Changing a minibinder against a Streptomyces acyl carrier protein

The binder covered a patch of the acyl carrier protein where short helices flank a glycine-containing loop. Leucine and valine side chains lay there alongside exposed backbone and several glutamates. The binder, 82 residues long, met this surface with its first and third helices. All structures and binding outcomes here came from computational prediction, and none was measured in the laboratory.

Target sequence: MGATPVITVDRAVERLRRLLADTVEMEVGSVDPELPLSAFGIDSVNGTVLINDLERWSGVTLSRELLVGGLTVVELAQELMEALGPGSEAASEPSA

Starting binder: SPGMSPKEEAAYLAEMAEAYQEAEEQFEEFLKENGLEDADDDVIEALFVEFLRDFLEENGLDPDRAQELARLYRLRRRLRRR

A model of the two together, with the target as the first chain:
Amino acid sequence: MGATPVITVDRAVERLRRLLADTVEMEVGSVDPELPLSAFGIDSVNGTVLINDLERWSGVTLSRELLVGGLTVVELAQELMEALGPGSEAASEPSA
Amino acid sequence: SPGMSPKEEAAYLAEMAEAYQEAEEQFEEFLKENGLEDADDDVIEALFVEFLRDFLEENGLDPDRAQELARLYRLRRRLRRR
């Protein structure tokens, strides 16, 4: 993960919408980021796959217990931002 | 955790999710019945920790996970209280 792009909450939400849409075979535009992941059929099996992809994309480790709390896409994005720490939201960095 | 296959971990997480959901539903009713829906977030989190520990123990799950899951509960309440 050499030049990791700046991750903002908005970018995390959009990444999660794509991962979820791919996981449950929906169109990205149909993923309401304010519904719980379980509303789209995410369970502990395919949810672990989704968390693994998010870890690879972001470079941070995430607890699989995040799948337990009935989180929405927005809420999971917020947890990711906390795991990344404050420097990752610097929106002034140019994209590489 | 170490020693779990992916299938065993998925089953564990599913059991945790079921216990969490049931605990959350009953806890929300508890808050309503006692007029605590607008209590301070620290109070609500502490109450849910104890509430969730009971549900985890009843399902043969590790009650020490309640603290972390209650933190997620607090996050959800904050974000949804618009």

At the outset, the binder's first helix reached from the target's Ser44 to its Val68 and Gly69, while the third ran from the target's Glu65 to its Glu75 and Glu79. Each mutant was made from the running best, initially the starting binder, and compared with it. Every change was in the binder.

Mutant 1. With tyrosine engineered in place of Glu68, the target was predicted to find the binder a much tighter partner. The glutamate, on the third helix, had made no lasting contact, whereas the ring lay against the target's Ser63, Glu65 and Leu66. The binder's Arg78 also gained a salt bridge to the target's Glu82. Trading a negative charge near an acidic surface for a broad ring probably helped. This mutant became the running best.

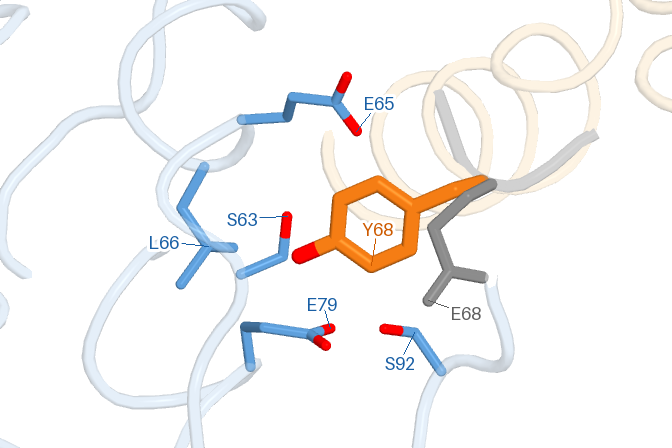
Tyrosine (orange) in place of Glu68 (gray), with target residues in blue, including Ser63, Glu65 and Leu66. Each close-up shows one of several predicted models, with close polar atoms joined by dashes; the discussion ignores those that don't recur across predictions.

Mutant 2. In comparison to the running best, the binder carrying glutamate in place of Arg65 showed a large loss of predicted affinity. The arginine, on the third helix, had formed a salt bridge with the target's Glu65. The mutant could not be placed reliably, plausibly because two negative charges would now face each other. Arg65 stayed.

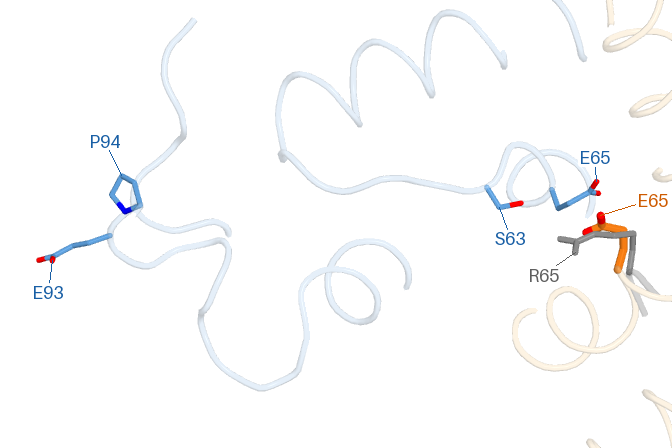
Glutamate in place of Arg65, near the target's Ser63 and Glu65.

Mutant 3. Per the model, isoleucine in place of Leu72 probably impaired recognition of the target severely. The leucine, midway along the third helix, had touched the target's Leu66 and Glu79; the isoleucine touched Leu66 and Leu71. Isoleucine branches closer to the backbone, which may have altered the fit, but the contacts did not explain so large a drop. The change was set aside.

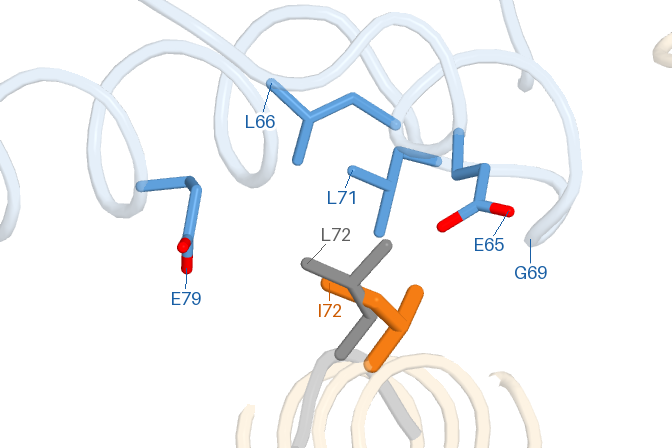
Isoleucine in place of Leu72, among the target's Leu66, Leu71 and Glu79.

Mutant 4. For arginine in place of Leu75, the computed binding verdict was favorable. The leucine, on the third helix, had merely rested against the target's Glu79. Arginine formed a salt bridge with it and reached Glu82 too, a likely better match for this acidic stretch. The binder's Arg76 shifted its hydrogen bonding from the target's Gly69 backbone to that of Leu66 and Val68, and gained a salt bridge to Glu75, while the binder's Ala10 and Leu69 lost contacts. Arg75 was carried forward.

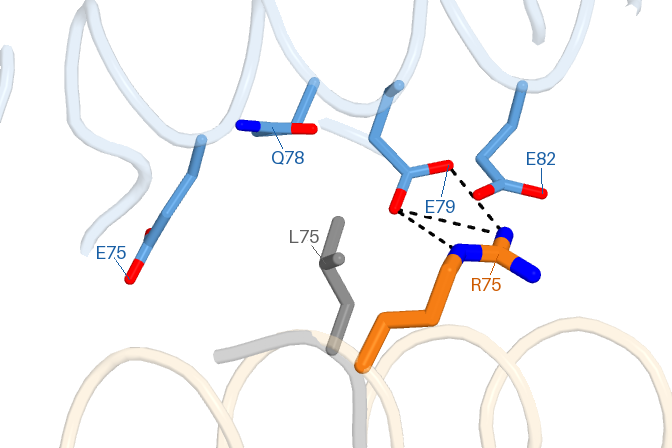
Arginine in place of Leu75, facing the target's Glu75, Gln78, Glu79 and Glu82.

Mutant 5. With isoleucine in place of Tyr68, the target was expected to find the binder a much looser partner. The tyrosine had been lying against the target's Ser63, and the mutant yielded no dependable model of the complex. A short, branched side chain may have been a poor fit for this partly polar spot. Tyr68 remained.

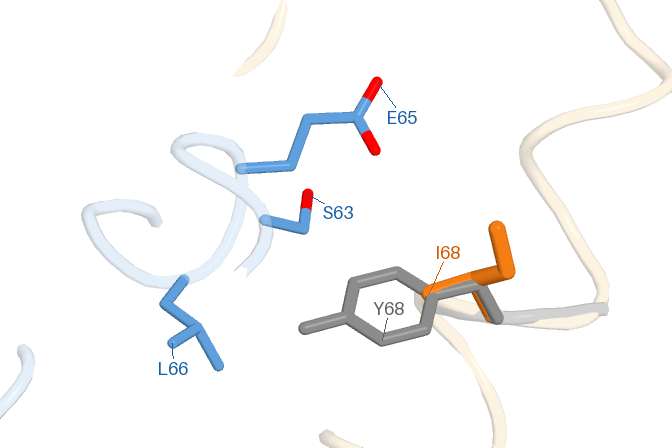
Isoleucine in place of Tyr68, beside the target's Ser63, Glu65 and Leu66.

Mutant 6. Relative to the running best, the binder carrying phenylalanine in place of Arg76 showed a steep fall in modelled affinity. The arginine had hydrogen-bonded to the target's backbone at Leu66 and Val68, leaned on Leu71 and paired with Glu75. Phenylalanine offers neither hydrogen bond donors nor charge, which may be why its complex was left uncertain. The change was discarded.

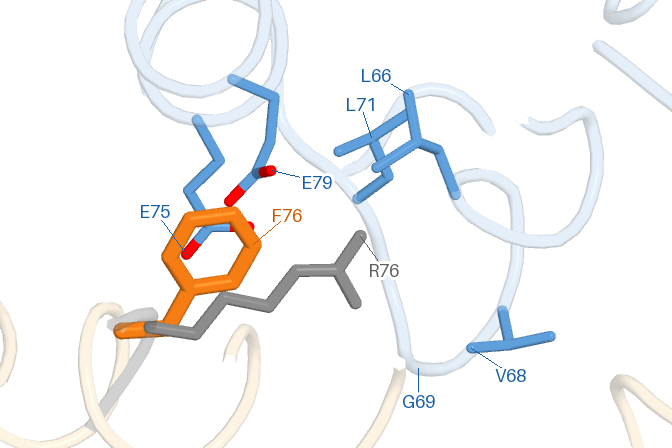
Phenylalanine in place of Arg76, near the target's Leu66, Val68, Leu71 and Glu75.

Mutant 7. According to the model, valine in place of Ala10, isoleucine in place of Arg65 and leucine in place of Tyr68 together probably weakened recognition greatly. Ala10, on the first helix, had only grazed the target's Ser44 and Val45, while the other two had engaged its Glu65 and Ser63. No trustworthy arrangement emerged. Losing the salt bridge and ring together was a plausible cause, but no single change could be blamed, and none was kept.

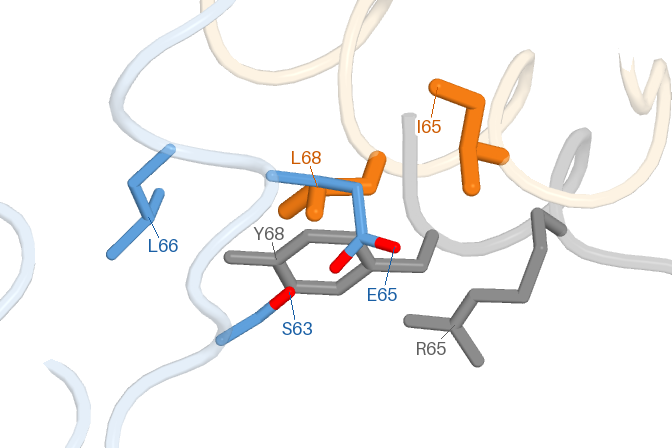
Leucine in place of Tyr68 and isoleucine in place of Arg65, with the target's Ser63, Glu65 and Leu66.

Mutant 8. Looking at isoleucine in place of Leu72, now with Arg75 in the binder, the predicted verdict was favorable. The side chain traded the target's Leu66 for Leu71 and kept touching Glu79. The binder's Ala10 and Leu69 regained their contacts and its Arg75 added a salt bridge to the target's Glu82, although its Arg76 lost the bonds acquired in mutant 4. The same change had fared badly in mutant 3, so its value apparently depended on the neighboring residue. This became the running best.

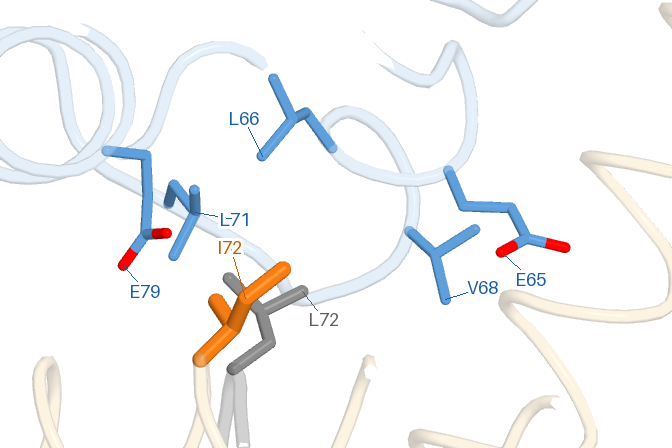
Isoleucine in place of Leu72, with the target's Leu66, Val68, Leu71 and Glu79.

Mutant 9. Given serine in place of Ala10, serine in place of Tyr68 and arginine in place of Ile72, the binder was predicted to be a far looser partner. The original residues had hydrogen-bonded through the backbone to the target's Ser44, covered Ser63 and Glu65, and touched Leu71 and Glu79, respectively. The mutant found no convincing position. Removing the ring or putting a charge beside the target's leucines could each have hurt, and all three changes were dropped.

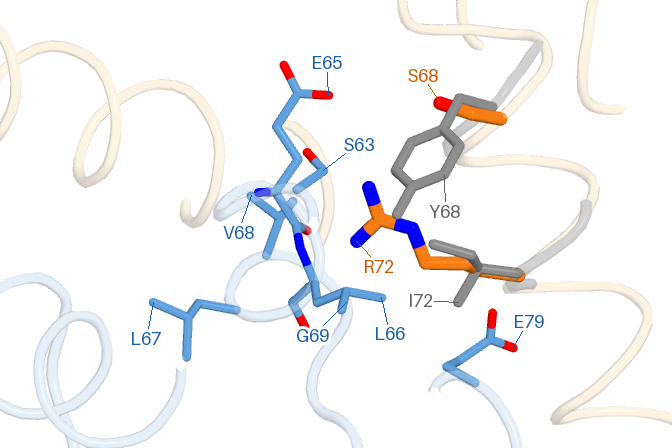
Arginine in place of Ile72 and serine in place of Tyr68, near the target's Ser63, Glu65, Leu66 and Glu79.

Mutant 10. In comparison to the running best, the binder carrying serine in place of Arg65 showed essentially no change in predicted affinity. A hydrogen bond to the target's Glu65 replaced the salt bridge, while the binder's Tyr12 and Leu13 lost contacts with the target's Glu65 and Ser44, respectively. A neutral donor seemed sufficient here, suggesting that mutant 2 had suffered mainly from repulsion. The running best was unchanged.

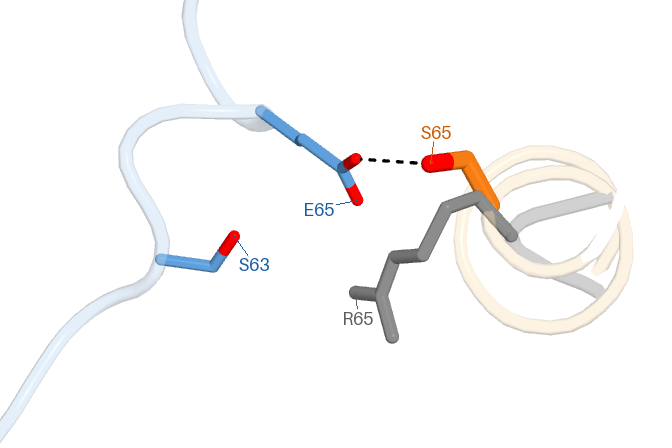
Serine in place of Arg65, beside the target's Ser63 and Glu65.

Mutant 11. Per the model, lysine in place of Arg76 probably left recognition intact. Like the arginine in the running best, it hydrogen-bonded to the target's Gly69 backbone and lay along Leu71 and Glu75. Either long, positive side chain could apparently do the job. With no clear gain, Arg76 stayed.

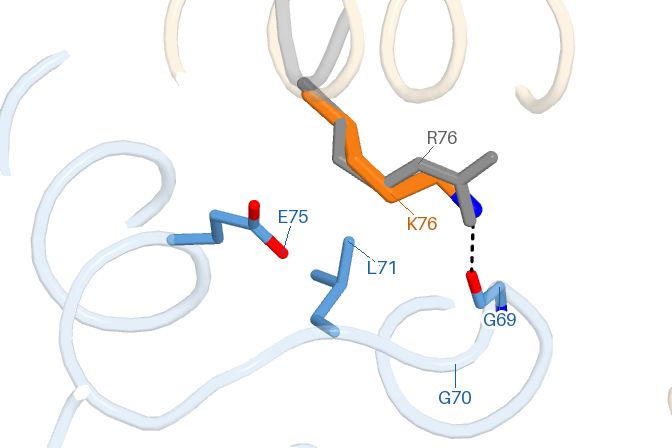
Lysine in place of Arg76, by the target's Gly69, Gly70, Leu71 and Glu75.

Mutant 12. For lysine in place of Tyr20, the computed verdict was strongly unfavorable. The tyrosine, on the first helix, had covered the target's Val68 and Gly69, and the mutant's binding mode could not be settled. A flexible, charged chain was presumably a poor substitute for tyrosine on this uncharged patch. Tyr20 was retained.

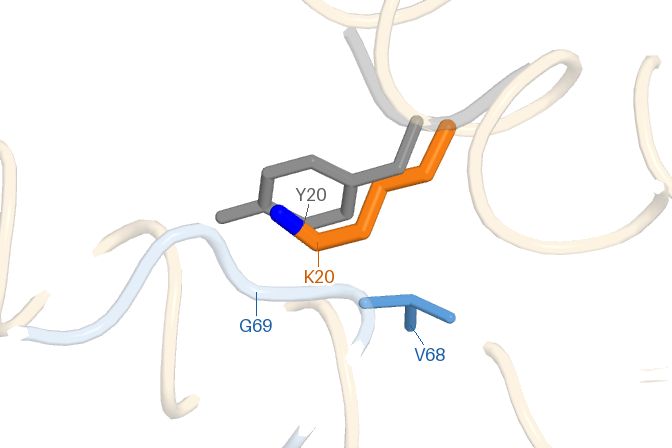
Lysine in place of Tyr20, next to the target's Val68 and Gly69.

Mutant 13. With tryptophan in place of Ala17, histidine in place of Arg65 and asparagine in place of Tyr68, the target was expected to find the binder a much looser partner. Ala17, on the first helix, had sat against the target's Val68, Arg65 had paired with its Glu65, and Tyr68 had covered its Ser63 and Glu65. No reliable complex resulted. Crowding by tryptophan and loss of the tyrosine were both possible causes, and the set was rejected.

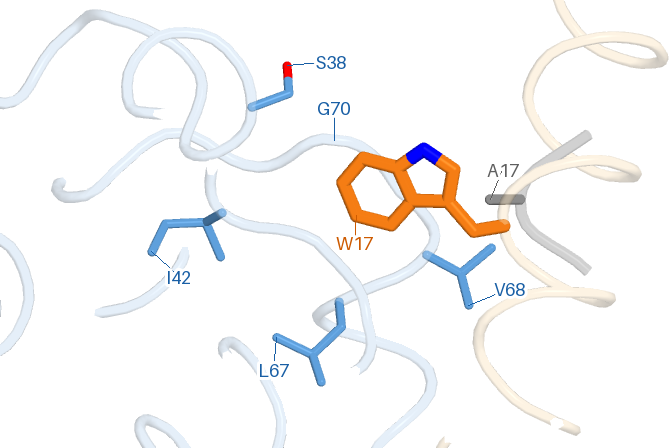
Tryptophan in place of Ala17, near the target's Ile42, Leu67 and Val68.

Mutant 14. Against the running best, the binder carrying alanine in place of Glu25, serine in place of Arg65 and lysine in place of Arg76 showed a gain in predicted affinity. Ser65 and Lys76 bonded to the target's Glu65 and Gly69 as they had separately, and position 25, on the first helix, made no lasting contact either way. The binder's Leu69 gained a contact with the target's Glu65, while its Tyr12 lost one. Removing a negative charge may have suited the acidic target, but the alanine was never tested alone and the contacts did not explain the gain. All three were carried forward.

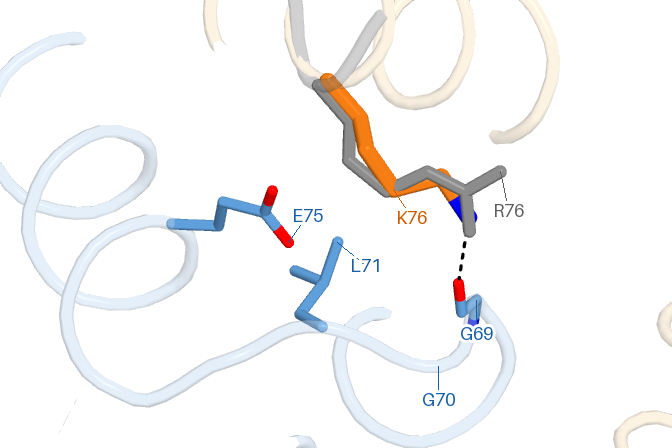
Lysine in place of Arg76, with the target's Gly69, Leu71 and Glu75.

Mutant 15. By the model's account, isoleucine in place of Arg75 probably impaired recognition sharply. Isoleucine still touched the target's Gln78, Glu79 and Glu82, but the salt bridges to both glutamates were gone. New contacts elsewhere, including a salt bridge from the binder's Arg71 to the target's Glu79, did not compensate. As in mutant 4, charge seemed to matter here, and Arg75 stayed.

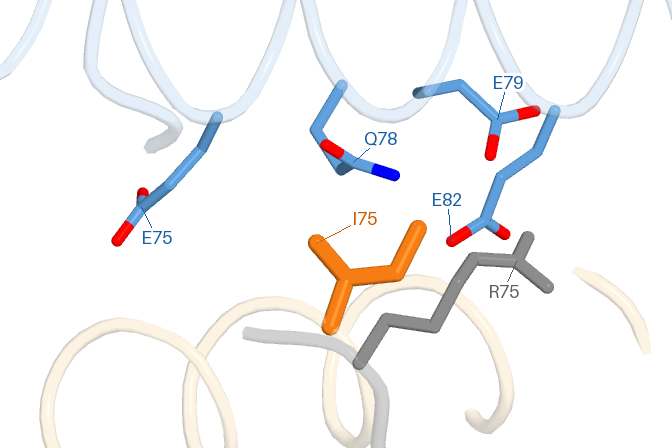
Isoleucine in place of Arg75, facing the target's Gln78, Glu79 and Glu82.

Mutant 16. Looking at valine in place of Tyr20, lysine in place of Leu79 and methionine in place of Arg80, the predicted verdict was very unfavorable. Tyr20 had covered the target's Val68 and Gly69. Near the third helix's end, Leu79 had rested on the target's Glu75 and Gln78, and Arg80 had bonded to its Gly70 backbone and Glu75. With all three altered, the docking was unresolved and the cause could not be isolated. None was adopted.

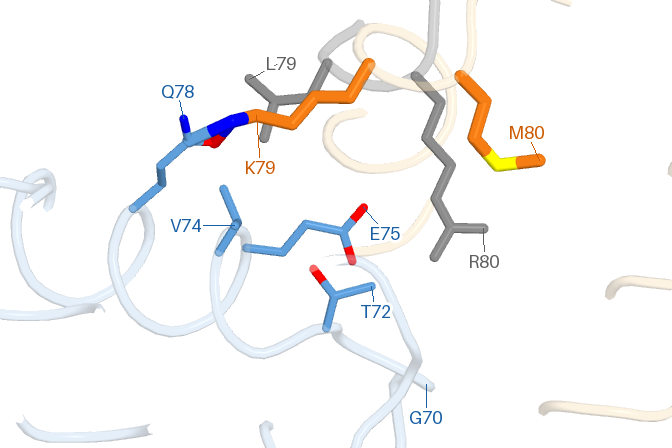
Lysine in place of Leu79 and methionine in place of Arg80, near the target's Gly70, Glu75 and Gln78.

Mutant 17. With phenylalanine in place of Tyr20, the target was predicted to find the binder a far looser partner. The ring still covered the target's Val68 and Gly69, and the binder's Ala17 gained a contact with that valine, but its Leu13 and Leu69 slipped off the target's Glu65. The missing hydroxyl had shown no hydrogen bond to the target, so the size of the loss was unexplained. Tyr20 stayed.

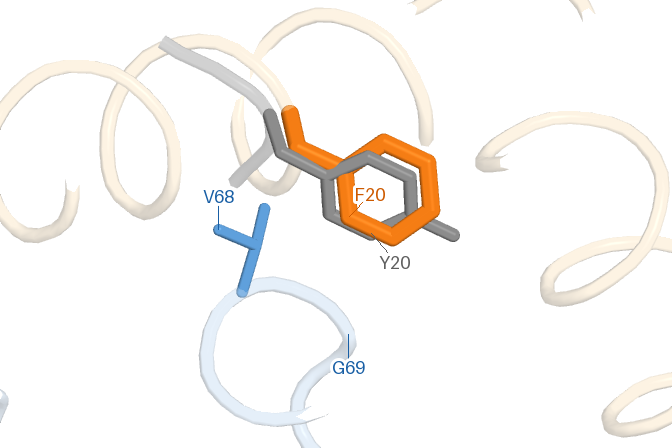
Phenylalanine in place of Tyr20, against the target's Val68 and Gly69.

The best design overall was mutant 14, which differed from the start at Ala25, Ser65, Tyr68, Ile72, Arg75 and Lys76. Its predicted binding was far better than the starting binder's, and its interface was modelled with confidence.

Final binder: SPGMSPKEEAAYLAEMAEAYQEAEAQFEEFLKENGLEDADDDVIEALFVEFLRDFLEENGLDPDSAQYLARIYRRKRRLRRR

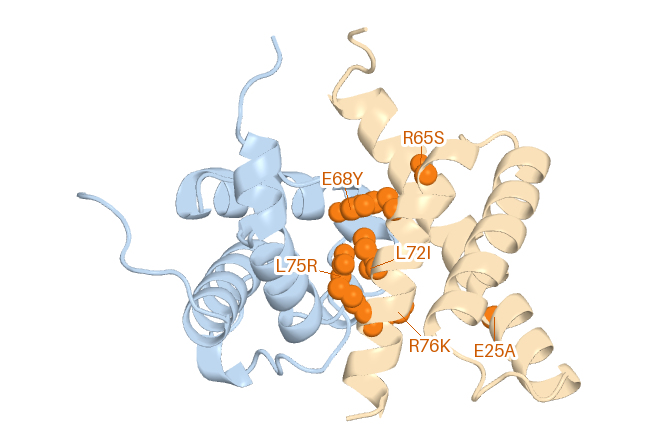
The final complex, with the target in pale blue, the binder in pale orange and side chains that differ from the start as orange spheres.

Against this target, the predictions favored a nonpolar center edged with positive charge and hydrogen bond donors. On the binder's third helix, they favored tyrosine at 68 over the target's Ser63 and Glu65, arginine at 75 facing its Glu79 and Glu82, and lysine or arginine at 76 reaching its loop backbone. Position 65 accepted arginine or serine, and isoleucine beat leucine at 72 only once Arg75 was present. On the first helix, tyrosine was preferred at 20, even over phenylalanine. The binder's Ala10, Leu13, Met16, Leu69, Leu79 and Arg80 completed the interface, though none was varied alone.

The predictions argued against an acid opposite the target's Glu65, nonpolar replacements at binder positions 75 and 76, and giving up either Tyr20 or Tyr68.